Design review of an antibody Fv against Haemophilus influenzae surface-adhesin protein E

The surface that this antibody Fv covered on Haemophilus influenzae surface-adhesin protein E had two parts. The heavy variable domain (VH) lay over a helix near the C-terminus and the stretch of chain that follows it. The light variable domain (VL) covered a neighbouring patch formed by a loop, a strand and a short helix from earlier in the sequence. All structures and binding effects described here were predicted by computation, and none is an experimental result.

Target sequence: CSAQIQKAEQNDMKLAPPTDVRSGYIRLVKNVNYYIDSESIWVDNQEPQIVHFDAVVNLDKGLYVYPEPKRYARSVRQYKILNCANYHLTQVRTDFYDEFWGQGLRAAPKKQKKHTLSLTPDTTLYNAAQIICANYGKAFSVDKK

Starting design: VH: QVQLQESGPGLVKPSETLSLTCTVSGFSVSKYFWHWVRQAPGKGLEWLGVIFNKIYTNYNTPFTSRLTISVDTSKNQFSLKLSSVTAADTAVYYCARSFGWAFDHWGQGTLVTVSS VL: EIVLTQSPDFQSVTPKEKVTITCRASQSVSKKLHWYQQKPDQSPKLLIKHASESASGIPSRFSGSGSGTDFTLTINSLEAEDAATYYCQQGYSILLTFGQGTKLEIK

Here is the predicted structure of the unmutated complex.
């Protein structure tokens, strides 16, 4: 009988995302492979309450998003804008990558749709937003220089 | 401007708990990341840990079993408890604020001696 | 853990000289490297953040450069009040670390 052969083929696309957090990345949600890439963080001097950053998702299943057969994405990079004055989080773009940590060969969807979420204490990403704003956003500054 | 002031006993007996408080003025303790850093006599700076509000705490690896950092928003303070101290814990203890993980404000420091 | 190694450990210098202190990281820290000055019996003071950005109120004779693993703090014309110990610190890993320090003394 061949039942064992079929089970091995059914697990081809299961991934083993890294368990150690890569240096320069910060886990945003407990027990989820969802991170901020700290090198991607920037703030426009003229809009200091607005923090730009990339969120990275390490996938536990490969996604076939490339034109080549047998190539699949291992991670997703989401380009985000967080307004620290009103806690509006906008996802601007999503790209797929064939290595973990948003690395390797990029594949972009043909169409991108922006969407904005208002974060409240009930929202999964609320604590992450507080951490980002406290460390990178400027709510108040007593800068005399 | 933001000012940080450490307070607590300057002498602690071995095996007891070292307890320090940092009083913050100028800003709300709930809005920034707060750290403890120490410096043994004649030695360099050693980062101990960080707290942000009640949602983020991280401790340097050698201290995970005996260090507790906490915040008291009503008094605008954060504190350190280090249990089971030895002479090796004798140091000047600094509280500090960070932004972008750079320490932009420091307290004056307080010497804690662990006398055996 | 990211280890930061400073060089030199100690330097005796004459006023008006150019002084260079280096910091090498055991792995890349991008530009997340900061410099502090600590005068005797005083708290550390932030000099340079993010490798090359001057902190508020810091004299222009202090400058920083580098990225990745190799960083430099430069004092272009040393003044007597610059006698101090200098530390680098990385903010790339969430386990923050300091270099061992570089002590500058005036001849």
């Amino acid at each position: 009988c061949s039942a064992q052969i079929q089970k091995a083929e059914q697990n081809d696309m299961k991934l083993a995302p890294p368990t150690d957090v890569r240096s320069g990345y910060i886990r945003l949600v407990k027990n989820v492979n969802y991170y901020i890439d700290s090198e991607s963080i920037w703030v426009d001097n003229q809009e200091p309450q607005i923090v730009h950053f990339d969120a990275v998702v390490n996938l536990d299943k490969g996604l076939y998003v490339y034109p080549e057969p047998k190539r699949y994405a291992r991670s997703v990079r989401q380009y985000k804008i967080l307004n620290c004055a009103n806690y509006h989080l906008t996802q601007v773009r999503t790209d797929f990558y064939d290595e973990f940590w948003g690395q390797g060969l990029r594949a972009a969807p043909k169409k991108q749709k922006k969407h904005t979420l208002s974060l409240t204490p009930d929202t999964t990403l609320y604590n992450a937003a507080q951490i980002i704003c406290a460390n990178y956003g400027k709510a108040f500054s007593v800068d005399k220089k | 401007q933001v000012q940080l002031q450490e307070s607590g006993p300057g002498l602690v007996k071995p095996s007891e708990t070292l307890s320090l408080t940092c009083t913050v003025s100028g800003f709300s303790v709930s809005k920034y990341f707060w750290h403890w850093v120490r410096q043994a006599p004649g030695k360099g700076l050693e980062w101990l840990g960080v707290i942000f509000n009640k949602i983020y705490t991280n401790y340097n690896t050698p201290f995970t079993s005996r260090l507790t950092i906490s915040v008291d928003t009503s008094k605008n303070q954060f504190s350190l408890k280090l249990s089971s101290v030895t002479a090796a814990d004798t140091a000047v203890y600094y509280c500090a604020r960070s932004f972008g993980w750079a320490f932009d404000h420091w307290g004056q420091g307080t010497l804690v001696t662990v006398s055996s | 853990e990211i280890v930061l190694t400073q060089s030199p450990d100690f330097q005796s210098v004459t006023p008006k000289e150019k002084v260079t202190i280096t910091c090498r990281a055991s792995q890349s820290v991008s530009k997340k490297l900061h410099w502090y000055q600590q005068k005797p019996d005083q708290s550390p003071k932030l000099l340079i953040k993010h490798a090359s950005e001057s902190a508020s109120g810091i004299p222009s004779r202090f400058s920083g450069s580098g990225s990745g693993t190799d960083f430099t703090l430069t004092i272009n014309s040393l003044e007597a009040e610059d006698a101090a110990t200098y530390y680098c610190q990385q903010g790339y890993s969430i386990l923050l670390t300091f270099g061992q320090g570089t002590k500058l003394e005036i001849k």

Residues are numbered sequentially along each chain, not by an antibody scheme, and binder residues are labelled VH or VL. In the starting model, VH F33, F52, I55 and Y56 gathered around target I131 on the helix, while VH F99, G100 and W101 in CDR-H3 met target N135. VL S30, K32 and Y92 together covered target S23, G24, S38 and E39. Each round mutated the parent, meaning the best design at that point, and was judged against it.

Round 1. VL I94->Y, in CDR-L3, was predicted to be harmless but brought no gain. The isoleucine had only grazed target I26, whereas the longer tyrosine rested against target V21 in the loop. VH also picked up contacts with target S141 and V142. The added contacts did not amount to a better design, and the starting sequence remained the parent.

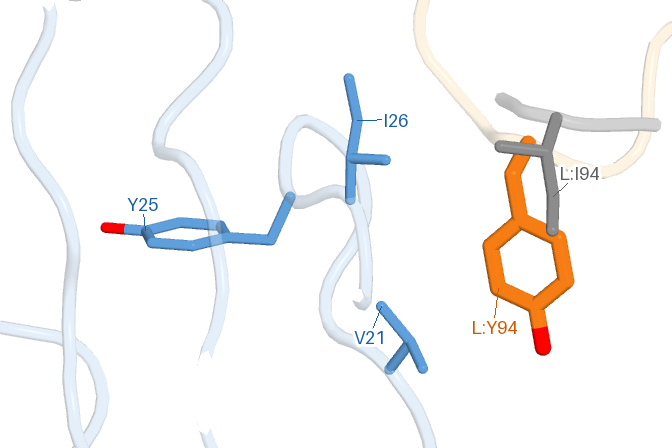
VL I94->Y beside target V21, Y25 and I26, with the old side chain in gray, the new one in orange and target residues in blue. The close-ups each come from a single predicted structure, whose polar contacts are dashed; the description keeps to bonds found in a majority of the models.

Round 2. The combination of VH G100->R, VL K32->H and VL I94->Y was predicted to be helpful. In CDR-H3, VH R100 kept both hydrogen bonds that the glycine backbone had made to target N135 and added packing against target Y136. In CDR-L1, VL K32 had touched target S38 and bonded to its backbone; the histidine bonded to target E39 instead. VL S30 also gained a hydrogen bond to that glutamate as VL Y92 lost one, and VL Y94 again lay against target V21. Either the extra packing or the rearranged donors around the carboxylate could have helped, but this round could not separate them. All three mutations were carried forward.

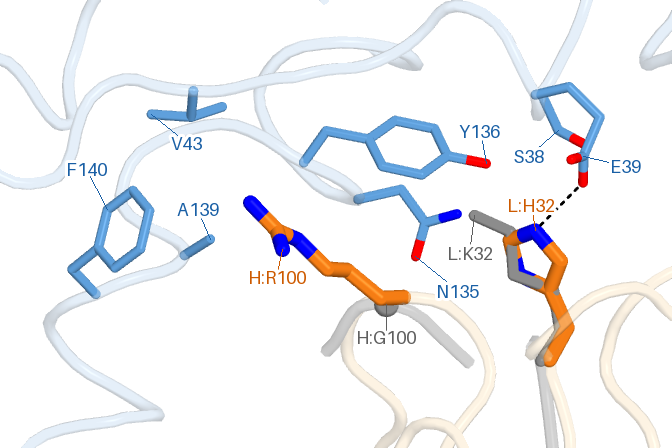
VH G100->R and VL K32->H, with target residues including S38, E39, N135 and Y136.

Round 3. Making VH I55->F, VH F99->L and VL Y94->A together was predicted to be neutral. In CDR-H2, VH F55 covered target N127, Q130 and I131 just as the isoleucine had. VH F99 had spanned target N135, Y136, K138 and A139, of which leucine retained only N135, and VL A94 gave up the contact with target V21. The Fv shifted, forming hydrogen bonds from VH K31 to target S141 and from VH N53 to target Q130. Gains may have offset losses, and the parent was retained.

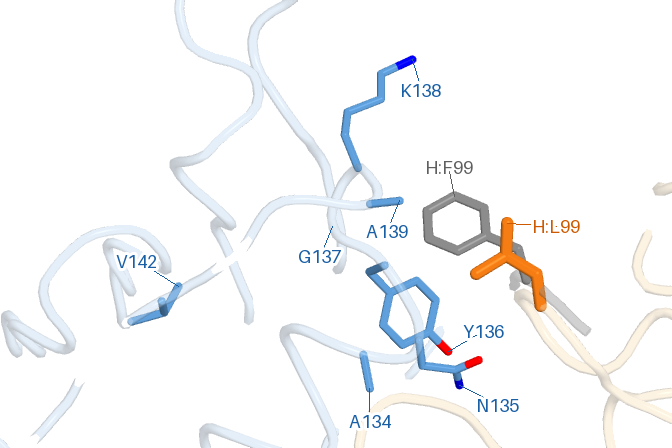
VH F99->L beside the target stretch from A134 to A139, with target V142.

Round 4. VH F33->S, VH I55->A and VH R97->W, one in each heavy-chain CDR, were predicted to be very harmful as a set. In the parent, VH F33 lay against target I131, A134 and N135, VH I55 covered the adjoining part of the helix, and VH R97 only brushed target V142. The mutant could not be placed reliably on the target, so its contacts were unknown. Shrinking two hydrophobic side chains may have removed the grip on the helix, although a bulky tryptophan at the base of CDR-H3 could also have been responsible. None was kept.

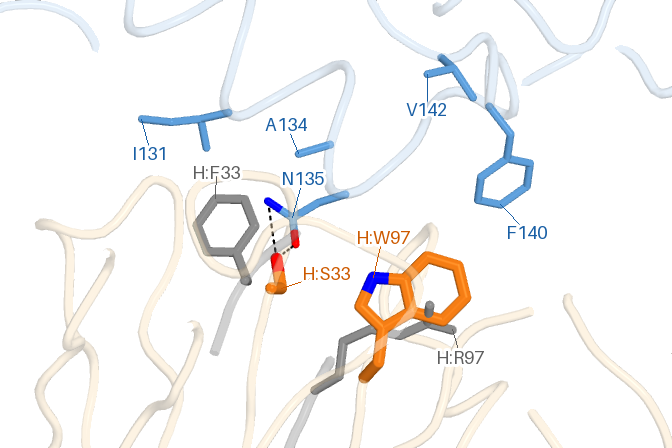
VH F33->S and VH R97->W, with target I131, A134, N135, F140 and V142.

Round 5. VH S98->T, in CDR-H3, was predicted to be harmful. Neither residue made a lasting contact with the target, so the effect was probably indirect. Nearby, VH F99 lost its packing against target Y136 and VH W101 lost its packing against target N135, suggesting that the branched threonine disturbed the loop. New contacts included a salt bridge from VH D104 to target K144, though that lysine also came close to the positively charged VH R97. The serine stayed.

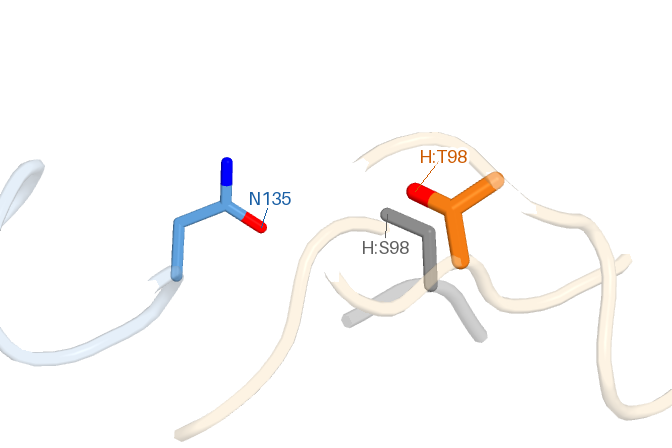
VH S98->T, shown with target N135.

Round 6. The prediction for VH D104->F with VL K49->T and VL Y92->T was harmful. In CDR-L3, VL Y92 had lain across target S23, G24 and E39, with a backbone-to-backbone hydrogen bond to G24; the much smaller threonine only skimmed that patch. VH F104 in CDR-H3 reached target K144, where the aspartate had made no stable contact, and framework position VL 49 had none before or after. The Fv shifted, gaining contacts with target S141 to D143 but losing some with target I131, N135 and Y136. This looked like a poor exchange of helix for tail, though no single mutation could be blamed. The parent stood.

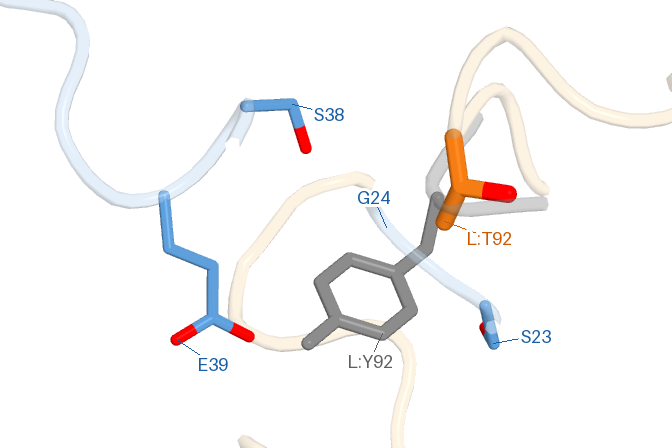
VL Y92->T beside target S23, G24, S38 and E39.

Round 7. Together, VH F99->R, VL S30->Y and VL Y92->H were predicted to be strongly harmful. VH R99 touched only target A139, abandoning the ring's contacts with target N135, Y136 and K138. In CDR-L1, VL Y30 leaned on target E39 without the serine's hydrogen bond. VL H92 packed against and bonded to target S23 and G24 but no longer reached E39, and VL Y94 left target V21. Poorer coverage of both the helix end and the glutamate probably outweighed the new contacts, including a hydrogen bond from VH W101 to target Y136. The set was discarded.

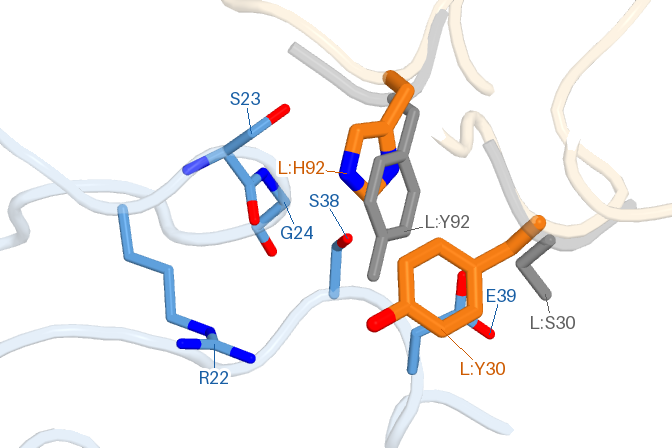
VL Y92->H and VL S30->Y, with target R22, S23, G24, S38 and E39.

Round 8. On its own, VH I55->S was predicted to be harmful. Isoleucine had spanned target N127, Q130 and I131, about one turn of the helix, whereas serine reached only N127. A small polar group was probably a poor cover for the hydrophobic target I131. Elsewhere, a new salt bridge from VH K31 to target D143 came with close approaches between like charges. The parent kept its isoleucine.

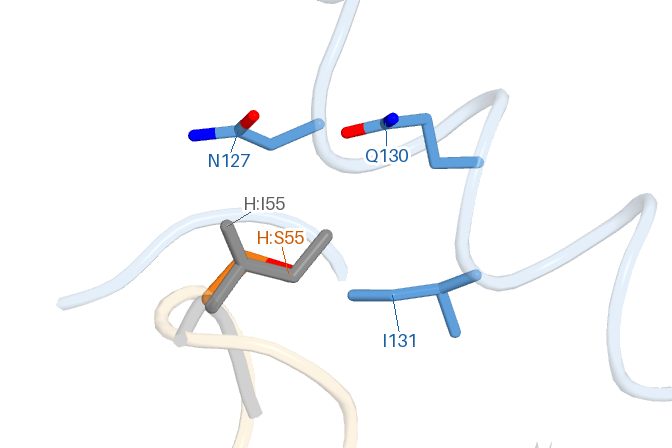
VH I55->S beside target N127, Q130 and I131.

Round 9. At the same position, VH I55->N was predicted to be very harmful. Asparagine touched target N127 and formed a hydrogen bond with it, but lost target Q130 and I131. VH W101 also stopped packing against target N135, and VL Y94 moved from target V21 to I26. Taken with the serine result, and with the phenylalanine tolerated in the round 3 combination, this suggested that nonpolar coverage mattered more here than a hydrogen bond. The mutation was dropped.

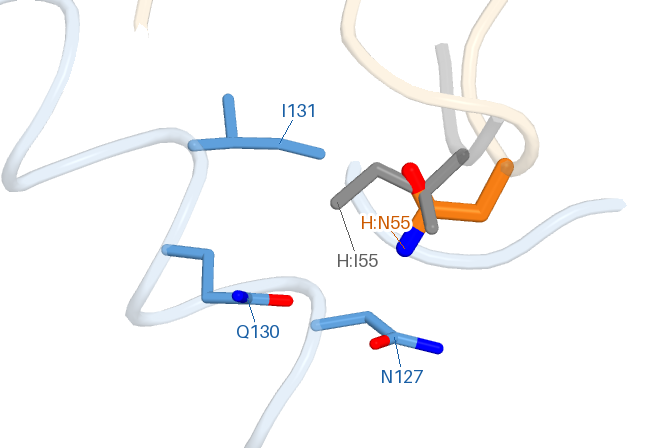
VH I55->N beside target N127, Q130 and I131.

Round 10. VH F52->L, in CDR-H2, was predicted to be helpful. Leucine gave up the ring's contact with the polar target Q130 but held the nonpolar I131 and A134. Meanwhile VH Y56 and W101 both reached target I26 on the strand, and VH F27 touched target V142. A smaller hydrophobic side chain may have let the surrounding loops settle more closely. This design became the parent.

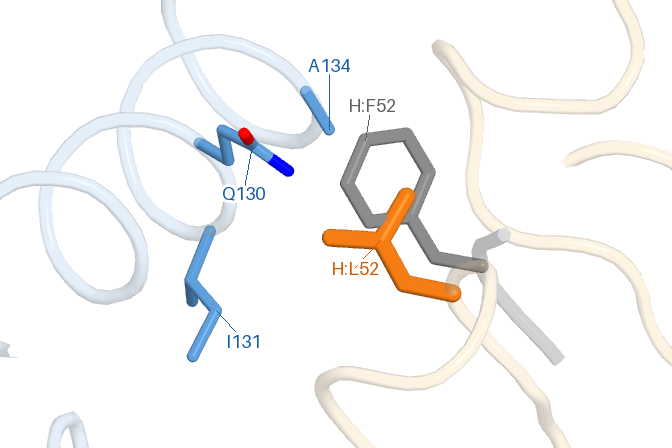
VH F52->L beside target Q130, I131 and A134.

Round 11. VL Y94->S was predicted to be slightly helpful. The tyrosine had rested on target V21, which serine only brushed, so the contacts did not explain the small gain. Since tyrosine had also offered no advantage over isoleucine in round 1, packing from this position seemed to count for little. The serine was carried forward.

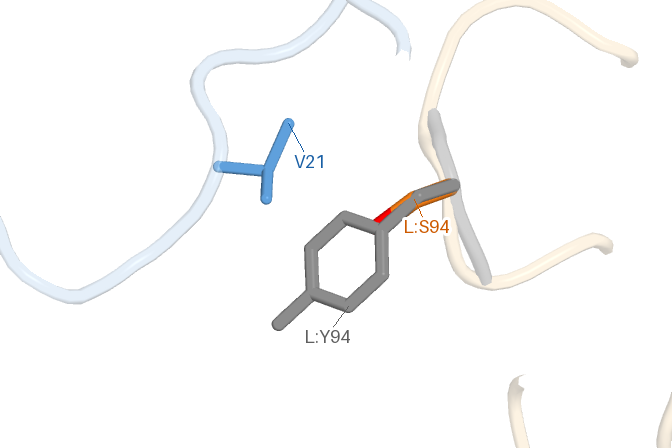
VL Y94->S, shown with target V21.

Round 12. VH F99->L, this time alone, was predicted to be harmful. In this parent the ring lay against target N135, Y136 and F140, while leucine made only glancing contact with target A134, N135 and S141. VH W101 also lost its packing and backbone hydrogen bond to target N135. A broad aromatic face appeared to fit the end of the helix better than a branched aliphatic one. In round 3, the accompanying mutations or the shifted pose may have masked this cost. Phenylalanine was retained.

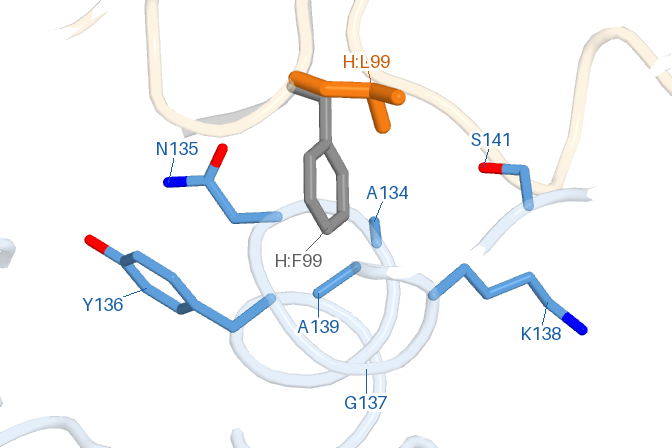
VH F99->L beside the target stretch from A134 to A139, with target S141.

Round 13. The reversion VH R100->G was predicted to be harmless, leaving the design about level with the parent. Glycine kept both backbone hydrogen bonds to target N135. The arginine's packing against target Y136 disappeared, as did the contact between VH Y56 and target I26, with no evident cost. The position therefore seemed to work mainly through its backbone. With nothing gained, the parent kept arginine.

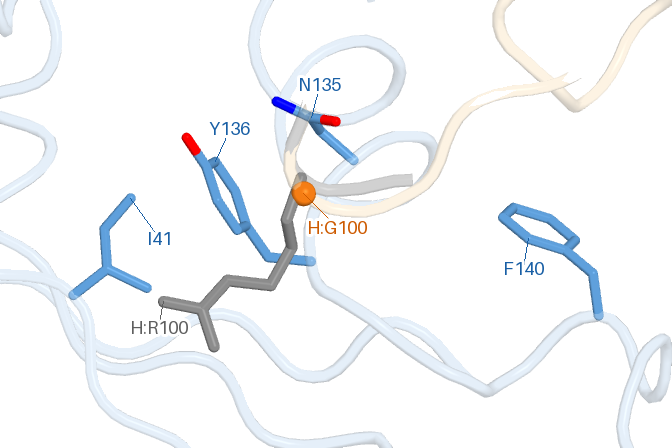
VH R100->G, with target I41, N135, Y136 and F140.

Round 14. In CDR-H3, VH W101->F was predicted to be harmful. Phenylalanine still touched target I26 and N135, but the backbone hydrogen bond to N135 was gone. VH F33 also came away from target I131, and VH Y56 from target I26. The larger indole may have held its own backbone and the neighbouring rings in place. Tryptophan stayed.

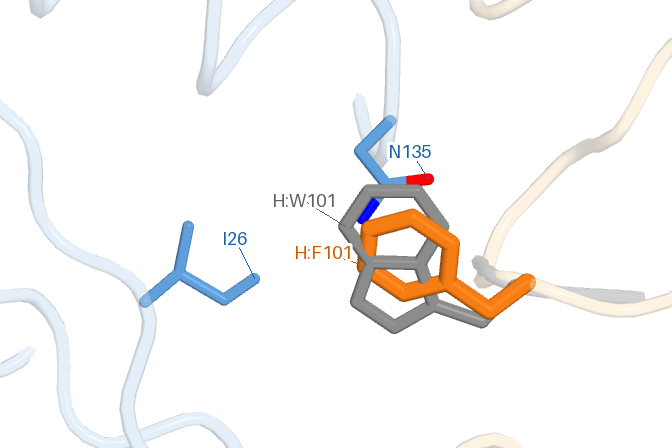
VH W101->F beside target I26 and N135.

Round 15. The reversion VL H32->K was predicted to be harmful. Lysine bonded to the backbone of target S38, replacing the histidine's hydrogen bond to target E39. Despite its positive charge, it formed no salt bridge with the glutamate, so the shorter, more rigid histidine was probably better placed. New VH contacts with target S141 and K145 did not compensate. Alongside rounds 1 and 13, this pointed to histidine as the likeliest source of the gain in round 2. The parent was unchanged.

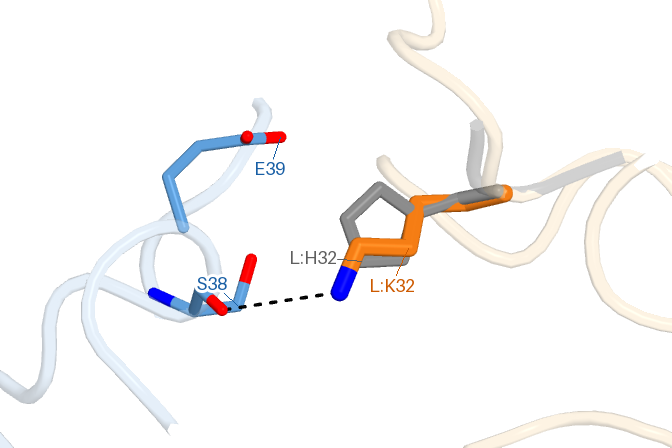
VL H32->K beside target S38 and E39.

The best design overall was the one from round 11, which differed from the start by VH F52->L, VH G100->R, VL K32->H and VL I94->S. It was predicted to be far better than the starting Fv, and its interface was modelled with confidence.

Final design: VH: QVQLQESGPGLVKPSETLSLTCTVSGFSVSKYFWHWVRQAPGKGLEWLGVILNKIYTNYNTPFTSRLTISVDTSKNQFSLKLSSVTAADTAVYYCARSFRWAFDHWGQGTLVTVSS VL: EIVLTQSPDFQSVTPKEKVTITCRASQSVSKHLHWYQQKPDQSPKLLIKHASESASGIPSRFSGSGSGTDFTLTINSLEAEDAATYYCQQGYSSLLTFGQGTKLEIK

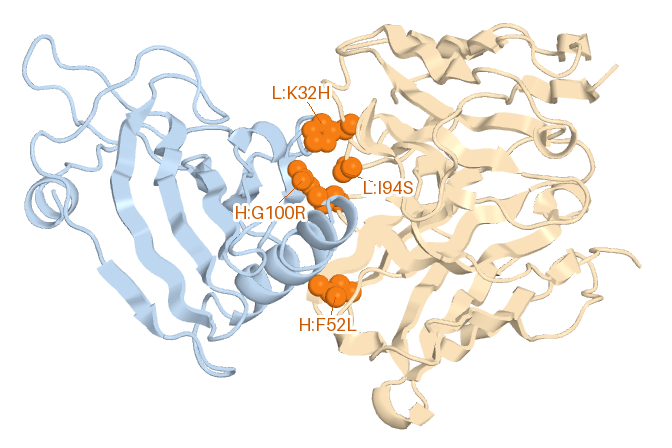
The whole final complex, with the target in pale blue, the binder in pale orange and the side chains that differ from the start as orange spheres.

The predictions favored hydrophobic coverage of the target helix around I131 and A134, with leucine at VH 52 and a sizeable nonpolar residue such as isoleucine at VH 55. VH F33 and Y56 completed that cluster, though neither was tested alone. Around target N135 they favored phenylalanine at VH 99, tryptophan at VH 101 and an undisturbed CDR-H3 backbone, with serine preferred to threonine at VH 98 and either glycine or arginine at VH 100. On the other patch they favored compact hydrogen-bond donors for target E39, most clearly VL H32. VL S30 and Y92 also appeared worth keeping, on the evidence of combined mutations only, while VL 94 needed no bulk. The changes to avoid, by these predictions, were small polar residues at VH 55, smaller replacements for the CDR-H3 aromatics, and any that traded contacts on the helix for contacts with the target's C-terminal tail.